# Building a better minibinder against the MmcQ/YjbR family protein of Bifidobacterium magnum

The target is an MmcQ/YjbR family DNA-binding protein from Bifidobacterium magnum, possibly a single domain of it.

Target sequence: MQPHFDTVSNMTTHTATRNGIIEYIGEHYSVDPEYLWKKYPDYAVFRHADNRKWFAIVMTVTAQQLHIAPDSIAGESVDIIDVKCDPDVNAALQGQPGFLPGYHMNHKNWITIMLDGRVPDEQIFELIDTSYDLTRR

Starting minibinder, the first template: MKKVSEETQEKLREIARRYKEEAKEKGEDFDTEGFAEEVADLLRGYGDRRAAIAVYEAFIDVGVFLDDAEDVVEKLIKKLN

A model of the two together, with the target as the first chain:
């Protein structure tokens, strides 16, 4: 039996997990996740209360959907977050472990971060904070 | 408010796929104004939230950027109201 990344306990000491991010955003911004689709029930959208702009999306996807694994191991699940990112910072981060082009989002202005522990928690939270500020009016 | 039928959702996917293909062929951005104009009558009567969710789902399904979907929704709501 092969565990799903989502089933890995937070006891691995990484706090920037799906649940940790939901907690962080709720505590810091008073924003709860919205689950908009039956077809994609684990896509968690975070929007500003005032202007309704999206500043983060947490998704569970397959490595195949991210084009980071051969088809022979397709189906392994990966948690990711999309955040808005300054294009120069985004370009500098591309190629670093755990950073990917924005999944379902414009690749210049959005970055995808893998939530499997390879990116430091504090960096993920800082990028969430930056996205919140970039989408504020 | 009534839910968007699967038939309507499939029409949204078909239209989104066409606009995506046209944008790629022309080397242009996705025509969010044209898409919103074309689907307005199809989505009239569902309410703003359900219409927006249907557009987002179609764009996820066919691989159109969701930041284009936000732009479409803003334009669509103006056409519905």
């Amino acid at each position: 039996m092969q565990p799903h990344f989502d089933t890995v306990s937070n006891m691995t000491t990484h706090t920037a997990t799906r649940n940790g991010i939901i907690e962080y955003i709720g505590e810091h911004y008073s924003v709860d996740p919205e689950y908009l689709w039956k077809k994609y029930p684990d896509y968690a959208v975070f929007r500003h209360a005032d202007n309704r702009k999206w500043f983060a999306i947490v998704m569970t996807v397959t490595a195949q959907q991210l084009h980071i694994a051969p088809d022979s191991i397709a189906g392994e699940s990966v948690d990711i977050i999309d955040v808005k990112c300054d294009p120069d910072v985004n370009a500098a981060l591309q190629g670093q472990p755990g950073f990917l082009p924005g999944y379902h989002m414009n690749h210049k202005n959005w970055i995808t971060i893998m939530l499997d522990g390879r990116v430091p928690d504090e960096q993920i939270f800082e990028l969430i904070d930056t996205s919140y500020d970039l989408t504020r009016r | 408010m009534k839910k968007v039928s699967e038939e309507t959702q499939e029409k949204l996917r078909e239209i989104a796929r066409r606009y995506k293909e046209e944008a790629k062929e022309k080397g242009e951005d996705f025509d969010t104004e044209g898409f919103a104009e074309e689907v307005a009558d199809l989505l009239r009567g569902y309410g703003d939230r359900r219409a927006a969710i249907a557009v987002y789902e179609a764009f996820i399904d066919v691989g159109v950027f969701l930041d284009d979907a936000e732009d479409v929704v803003e334009k669509l709501i103006k056409k519905l109201n």

Every structure and every outcome below was computed by a model that scores interfaces; nothing here was measured in a laboratory, and whether any of these designs binds is unknown.

## 1. F65M/D67L

The first round changed F65, in the loop before the binder's helix 4, to methionine, and D67, at the start of that helix, to leucine. Predicted binding was far weaker, so the template stayed as it was. In the template, F65 packed against the target's M105, N106 and H107, while the side chain of D67 hydrogen-bonded to the backbone of N106. The model found no dependable placement for the double variant. Leucine cannot make that polar contact, which probably hurt, though the two edits were not separated.

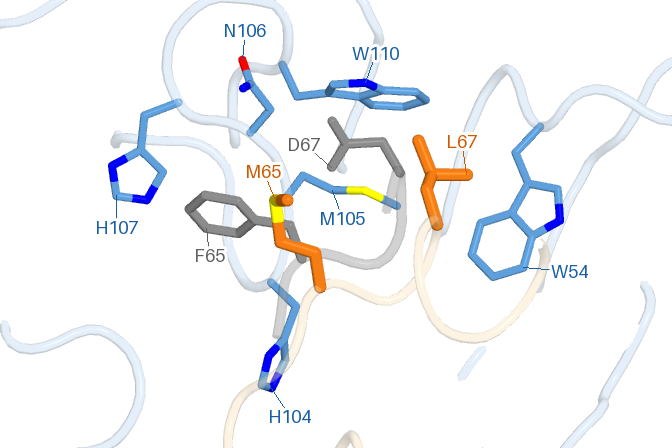
Close-up of F65M/D67L, with the old side chains in gray, the new ones in orange and target residues including H104, M105, N106 and H107 in blue. Throughout, dashed lines are the polar contacts of just the one model drawn; the text goes by what most predictions agree on, which may be fewer bonds.

## 2. D61P/L66K/E70R

This round replaced D61 on helix 3 with proline, and L66 and E70 on helix 4 with lysine and arginine. Predicted binding was far weaker, and the template was kept. D61 had formed a salt bridge with the target's K39 and a hydrogen bond with Y40. L66 had sat against W54, H104 and M105, and the side chain of E70 had bonded to the backbone of W54. None of these contacts could be confirmed in the variant, whose position was uncertain. Proline tends to disrupt helices, and lysine puts a charge where a greasy side chain had been; either could have contributed.

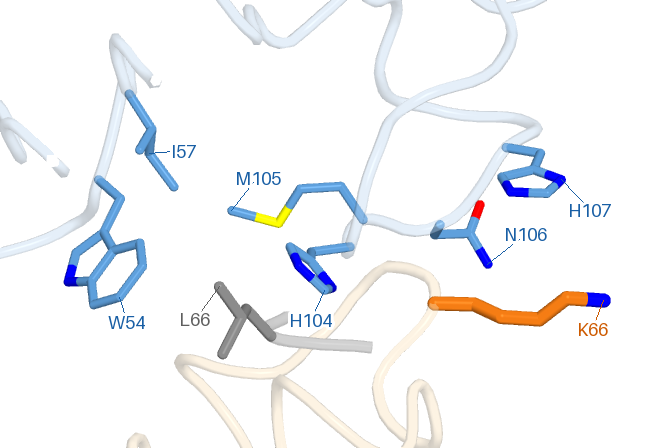
Close-up of L66K, with the variant laid onto the template's pose, beside the target's W54, H104 and M105.

## 3. D61E/F65R/E70R

Here D61 became glutamate, while F65 and E70 both became arginine. Predicted binding was again far weaker, and the template did not change. The model gave no trustworthy pose, so the fate of each contact is unknown. D61E keeps the negative charge that faced the target's K39. The other two edits are more drastic: one puts a charge in place of an aromatic ring near M105, N106 and H107, and the other reverses the charge beside W54. Suspicion therefore falls on the arginines, without proof.

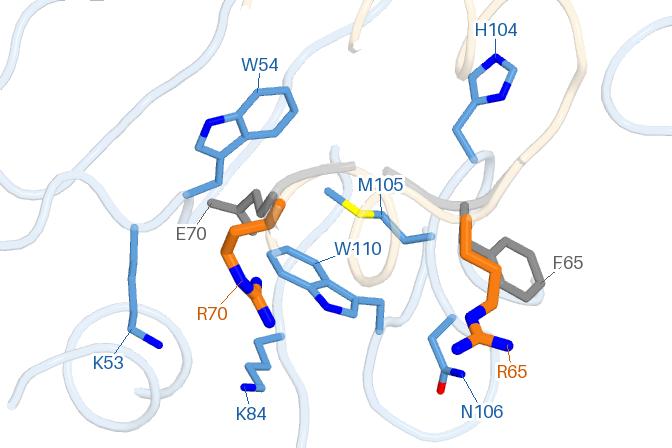
Close-up of F65R/E70R, with the variant laid onto the template's pose, near the target's W54, M105 and N106.

## 4. D61M/E70A

This pair put methionine at position 61 and alanine at position 70. Predicted binding came out far weaker, so neither edit was carried forward. Both remove a charged side chain that had a polar partner in the template: D61 with K39 and Y40, and E70 with the backbone of W54. Methionine cannot form a salt bridge, and alanine's side chain cannot hydrogen-bond. Losing both partnerships is a reasonable explanation, but the binder's placement was too uncertain to show it directly.

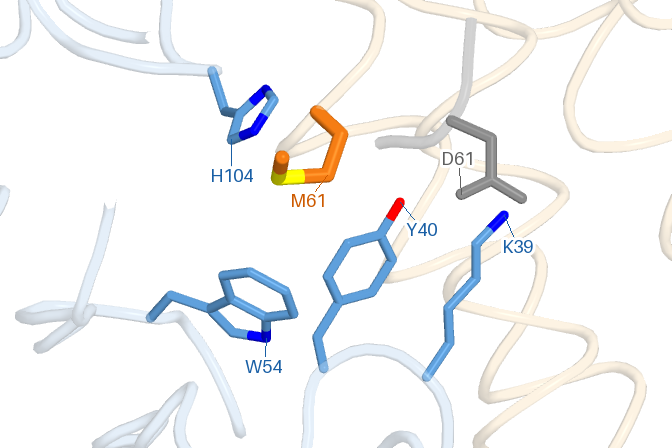
Close-up of D61M, with the variant laid onto the template's pose, beside the target's K39 and Y40.

## 5. D61E/F65T

Position 61 received glutamate once more, this time with threonine at position 65. Predicted binding was stronger, and this design became the new template. E61 kept the salt bridge with the target's K39 but lost the contacts with Y40. T65 touched only M105, where F65 had also reached N106 and H107. Meanwhile E57, unedited on helix 3, gained a salt bridge with K39. A second acid near that lysine may have helped, since opposite charges attract. The result also shows that D61E can be tolerated, at least alongside T65.

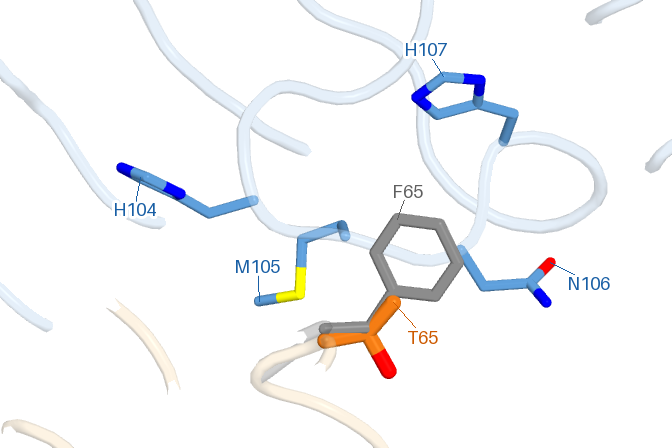
Close-up of F65T near the target's H104, M105, N106 and H107.

## 6. R49M/Y56M/E57D

Three helix 3 residues changed together: R49 and Y56 to methionine, and E57 to aspartate. Predicted binding was far weaker than the template's, which remained in place. R49 had formed a salt bridge with the target's E34, Y56 had packed against L36, W37 and W54, and E57 had joined K39 through a salt bridge while resting on W37. The variant had no reliable pose. R49M removes a charge and Y56M an aromatic ring, both plausible losses, whereas E57D at least preserves the charge.

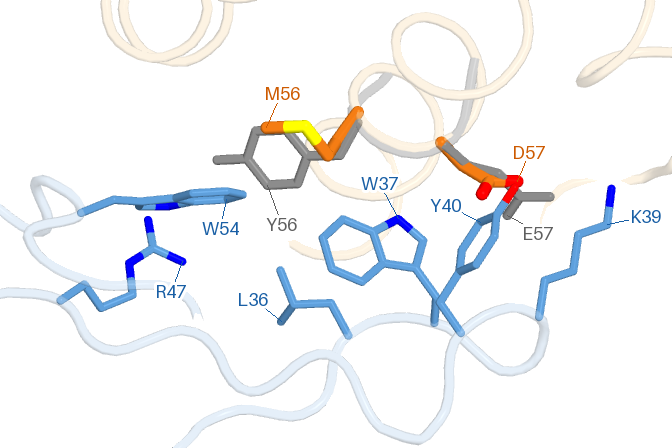
Close-up of Y56M/E57D, with the variant laid onto the template's pose, near the target's L36, W37, K39 and W54.

## 7. I53L/Y56H/I60K

This round also worked along helix 3, with leucine at 53, histidine at 56 and lysine at 60. Predicted binding was far weaker, and the template survived. I53 had packed on the target's L36, Y56 on L36, W37 and W54, and I60 on W37, Y40 and Y43. No convincing pose emerged for the variant. The most suspicious edit is I60K, because it brings a positive charge into a cluster of aromatic residues previously met by a hydrophobic side chain. I53L, by contrast, is a mild change.

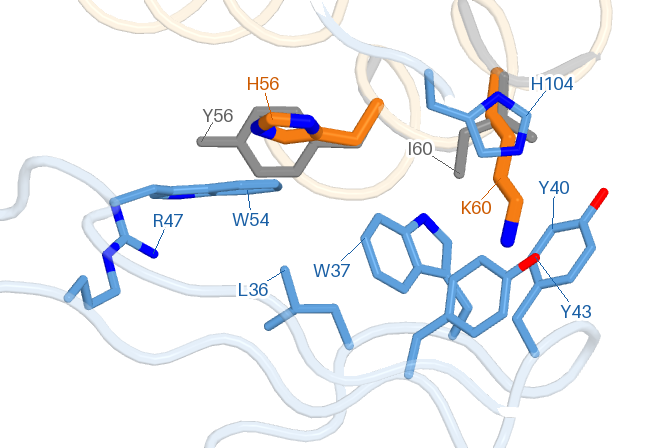
Close-up of I60K/Y56H, with the variant laid onto the template's pose, near the target's W37, Y40, Y43 and W54.

## 8. D67G/E70Q

On helix 4, D67 became glycine and E70 became glutamine. Predicted binding fell to far weaker, leaving the template unchanged. The D67 side chain had hydrogen-bonded to the backbone of the target's N106 and packed on M105 and N106; that of E70 had bonded to the backbone of W54. Glycine has no side chain with which to do the first job. Glutamine is close to glutamate in size and still polar, so D67G looks the likelier culprit, although the uncertain pose leaves this open.

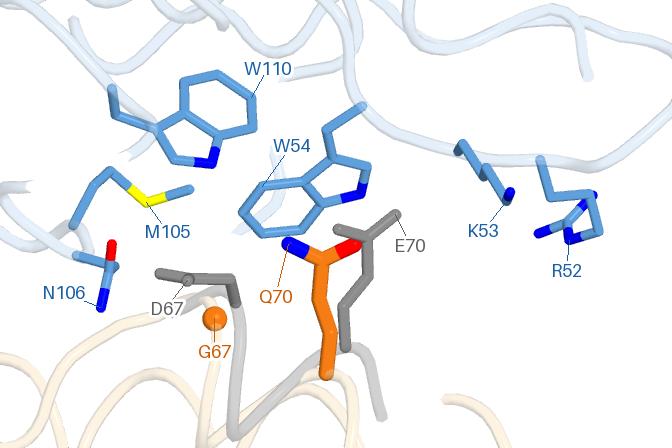
Close-up of E70Q/D67G beside the target's W54, M105 and N106.

## 9. Y56K/L66A

Y56 on helix 3 was replaced by lysine, and L66 on helix 4 by alanine. Predicted binding was far weaker, so the template held. Both original residues met the target's W54: Y56 along with L36 and W37, L66 along with H104 and M105. The model could not place the new version with confidence. Lysine swaps an aromatic ring for a charge, and alanine is much smaller than leucine, so a loss of hydrophobic contact around W54 is the natural inference.

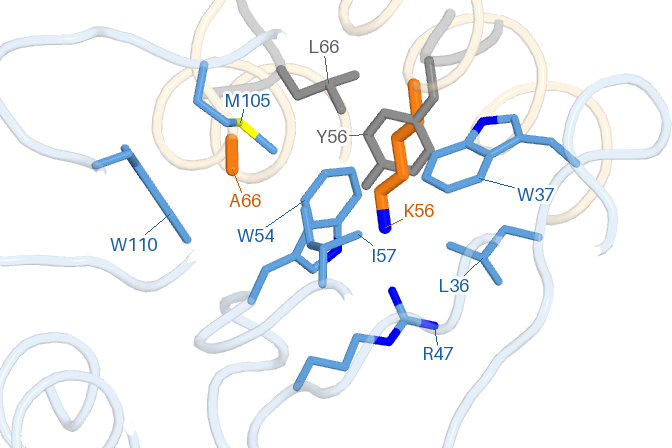
Close-up of L66A/Y56K near the target's L36, W37, W54 and M105.

## 10. I53Y/D67R

This round put tyrosine at position 53 and arginine at position 67. Predicted binding was far weaker, and the template was retained. I53 had packed on the target's L36, and D67 had held the backbone of N106 through its side chain. Without a dependable pose, neither replacement's contacts can be read. Tyrosine is considerably bulkier than isoleucine, and arginine is larger than aspartate and of opposite charge; a poor fit at either site could account for the drop.

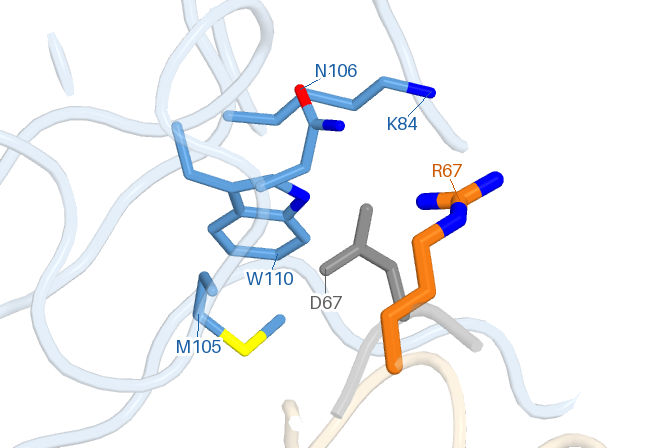
Close-up of D67R near the target's M105 and N106.

## 11. I53V/E57L

Two helix 3 edits came next, I53 to valine and E57 to leucine. Predicted binding was weaker, though not drastically so, and the template stayed. This time the pose was clear. V53 still packed on the target's L36, and its backbone gained a hydrogen bond to W37. L57 kept its hold on W37 and added Y40, but gave up the salt bridge with K39. That lost charge pairing may have outweighed the new hydrophobic contact, though the two edits cannot be told apart.

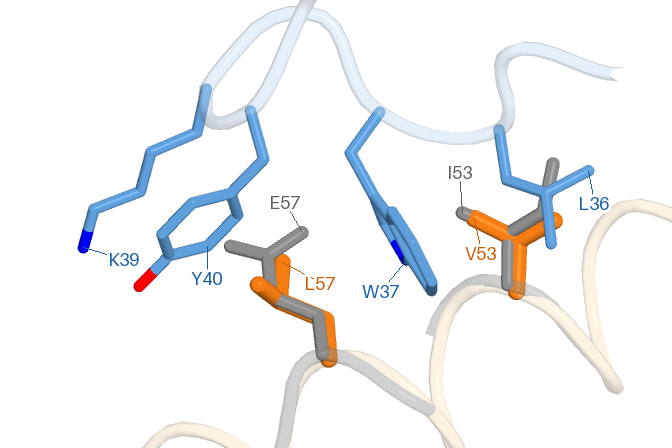
Close-up of E57L/I53V near the target's L36, W37, K39 and Y40.

## 12. Y56V/D67M

Valine replaced Y56, and methionine replaced D67. Predicted binding was far weaker, and neither edit was kept. The binder shifted on the target. V56 touched W37 and Y40 but no longer L36 or W54, while M67 reached W54 and M105 without the hydrogen bond to N106. T65 and L66 picked up new contacts, but I53 lost L36, and both E57 and I60 lost W37. A smaller, non-aromatic residue at 56 probably weakened the grip there, with D67M an equally possible contributor.

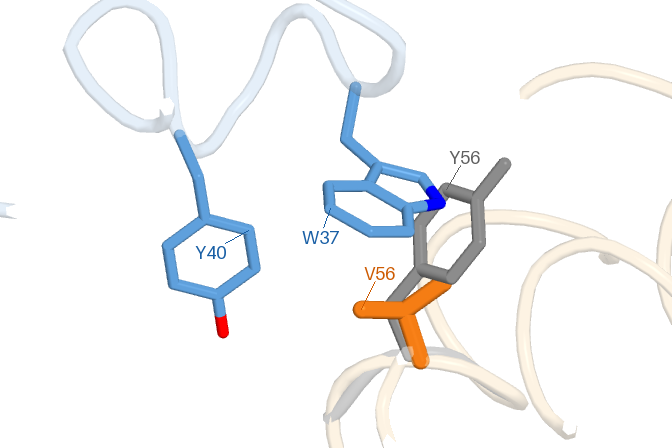
Close-up of Y56V, with the old binder laid onto the new pose, near the target's W37 and Y40.

## 13. Y56K/E70A

Lysine returned to position 56, now paired with alanine at position 70. Predicted binding was far weaker, and the template carried on. Y56 had covered the target's L36, W37 and W54, and E70 had packed on W54 while bonding to its backbone. Both edits therefore removed support around the same tryptophan, a likely reason for the drop. The variant's pose was unreliable, so this remains an inference. Y56K had now fared badly with two different partners.

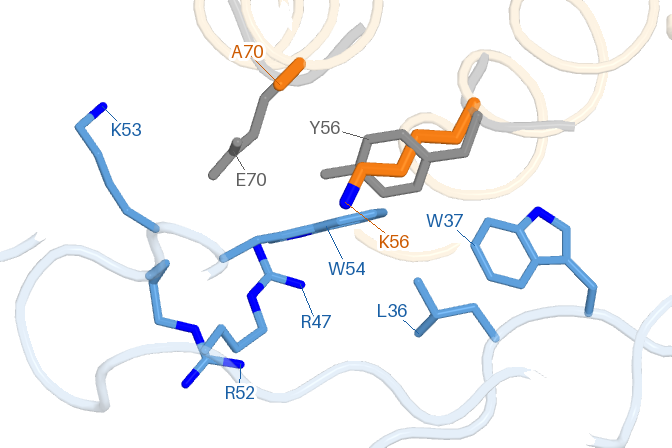
Close-up of Y56K/E70A, with the variant laid onto the template's pose, near the target's L36, W37 and W54.

## 14. I60L/E70Q

I60 on helix 3 became leucine, and E70 on helix 4 became glutamine. Predicted binding was stronger, and both edits passed into the new template. L60 stayed on the target's Y40 and Y43 and exchanged W37 for H104. Q70 kept everything E70 had done, including the side-chain hydrogen bond to the backbone of W54. Glutamine is polar and similar in size, which fits that continuity. The gain may owe something to leucine's changed packing, but the pair was not split.

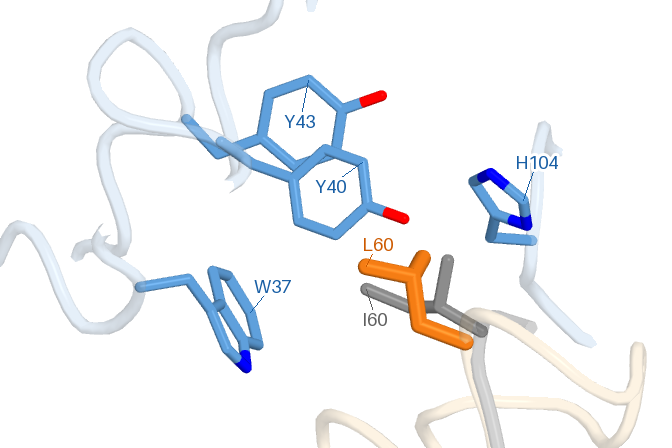
Close-up of I60L near the target's W37, Y40, Y43 and H104.

## 15. A40V/E57L/V64A

This round changed A40 on helix 2 to valine, E57 to leucine, and V64, in the loop after helix 3, to alanine. Predicted binding was stronger, and all three edits entered the template. V40, like A40, had no steady contact with the target, and A64 made only a marginal one with H104. L57 packed on W37 and Y40, at the cost of its salt bridge with K39. The backbone of I53 gained a hydrogen bond to W37, and the like-charge approach of R13 to K39 disappeared. Leucine suits an aromatic surface, but E57L had accompanied a decline in round 11, so its benefit may depend on its surroundings.

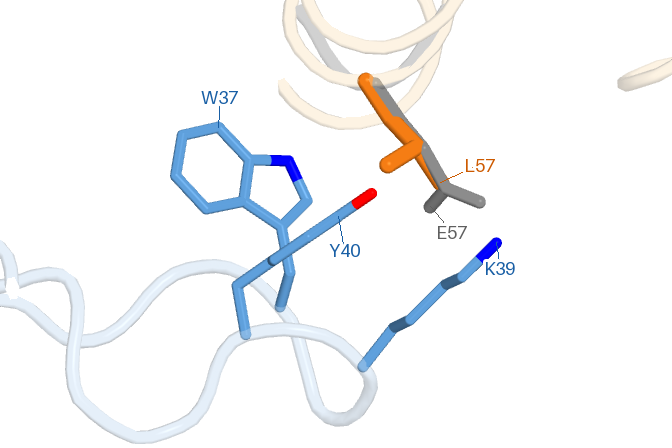
Close-up of E57L near the target's W37, K39 and Y40.

## 16. L60I/E61D/D67S

Position 60 went back to isoleucine and position 61 to aspartate, while D67 became serine. Predicted binding was far weaker, and the template was not replaced. D61 preserved the salt bridge with the target's K39. I60 regained W37 but lost Y43 and H104. S67 still hydrogen-bonded to the backbone of N106, and also to N106 itself, but no longer packed on M105. Serine is smaller and uncharged, which may matter, yet these modest changes in contact do not explain so large a fall.

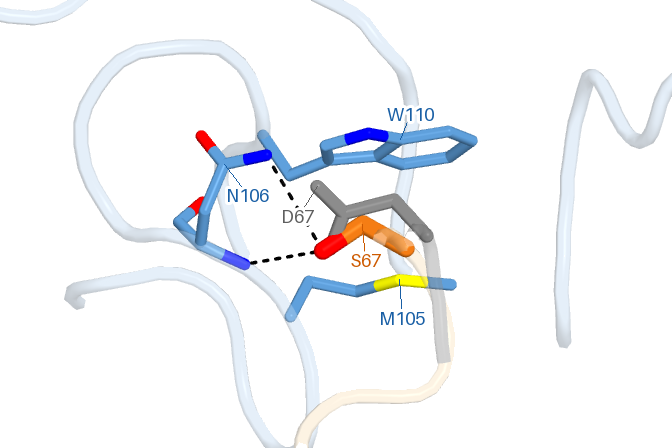
Close-up of D67S near the target's M105 and N106.

## 17. K3R/L66F/Q70Y

The edits were K3 to arginine near the binder's start, and L66 to phenylalanine and Q70 to tyrosine on helix 4. Predicted binding was far weaker, so the template from round 15 stood. R3 lost K3's like-charge proximity to the target's K38. F66 kept its old contacts and added W37 and I57. Y70 left W54 for K53 and the backbone of N51. The larger side chains may have fitted poorly, but the contacts alone, several of them gains, do not account for the result.

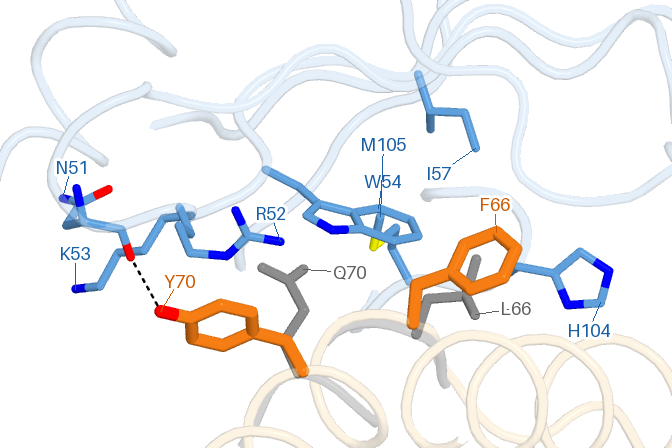
Close-up of L66F/Q70Y near the target's N51, K53, W54, H104 and M105.

## The final design

The best design of the run was the one from round 15, with predicted binding far stronger than the start's. It carries A40V, E57L, I60L, D61E, V64A, F65T and E70Q.

Final sequence: MKKVSEETQEKLREIARRYKEEAKEKGEDFDTEGFAEEVVDLLRGYGDRRAAIAVYLAFLEVGATLDDAQDVVEKLIKKLN

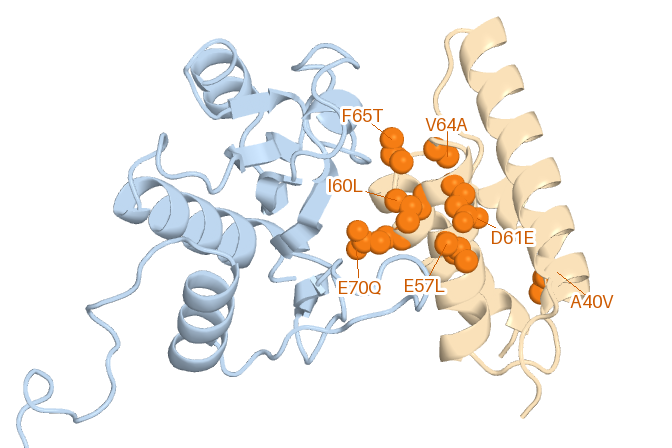
The whole final complex, with the target in pale blue, the binder in pale orange and the side chains that differ from the start shown as orange spheres.

## What this target wants from a binder

The predictions favor a helix 3 that lays hydrophobic side chains over the target's L36, W37, Y40 and Y43. At position 56 they favor tyrosine: methionine, histidine, lysine and valine all appeared in far weaker designs, though always with other edits. Isoleucine suits 53, and leucine looks best at 60, where lysine is a poor prospect. Leucine at 57 is promising but depends on context, having featured in one weaker and one stronger design.

Near K39, an acid at position 61 is the safer choice; glutamate served in the final design, while proline and methionine came with steep losses. R49, which pairs with E34, is worth keeping, although it was tested only once and in company.

Where the binder meets W54 and the H104 to N106 loop, the predictions favor threonine at 65, leucine at 66, aspartate at 67 and glutamine at 70. All five replacements for D67 came with far weaker predicted binding, even serine, which kept the backbone hydrogen bond, so that bond alone does not seem sufficient. At 70, a side chain that can bond to the backbone of W54 appears useful; alanine and arginine are best avoided.

More broadly, the predictions advise against placing positive charge on the aromatic surface or trimming the side chains that cover it. Because every round combined edits, these are preferences to test one at a time, not settled rules.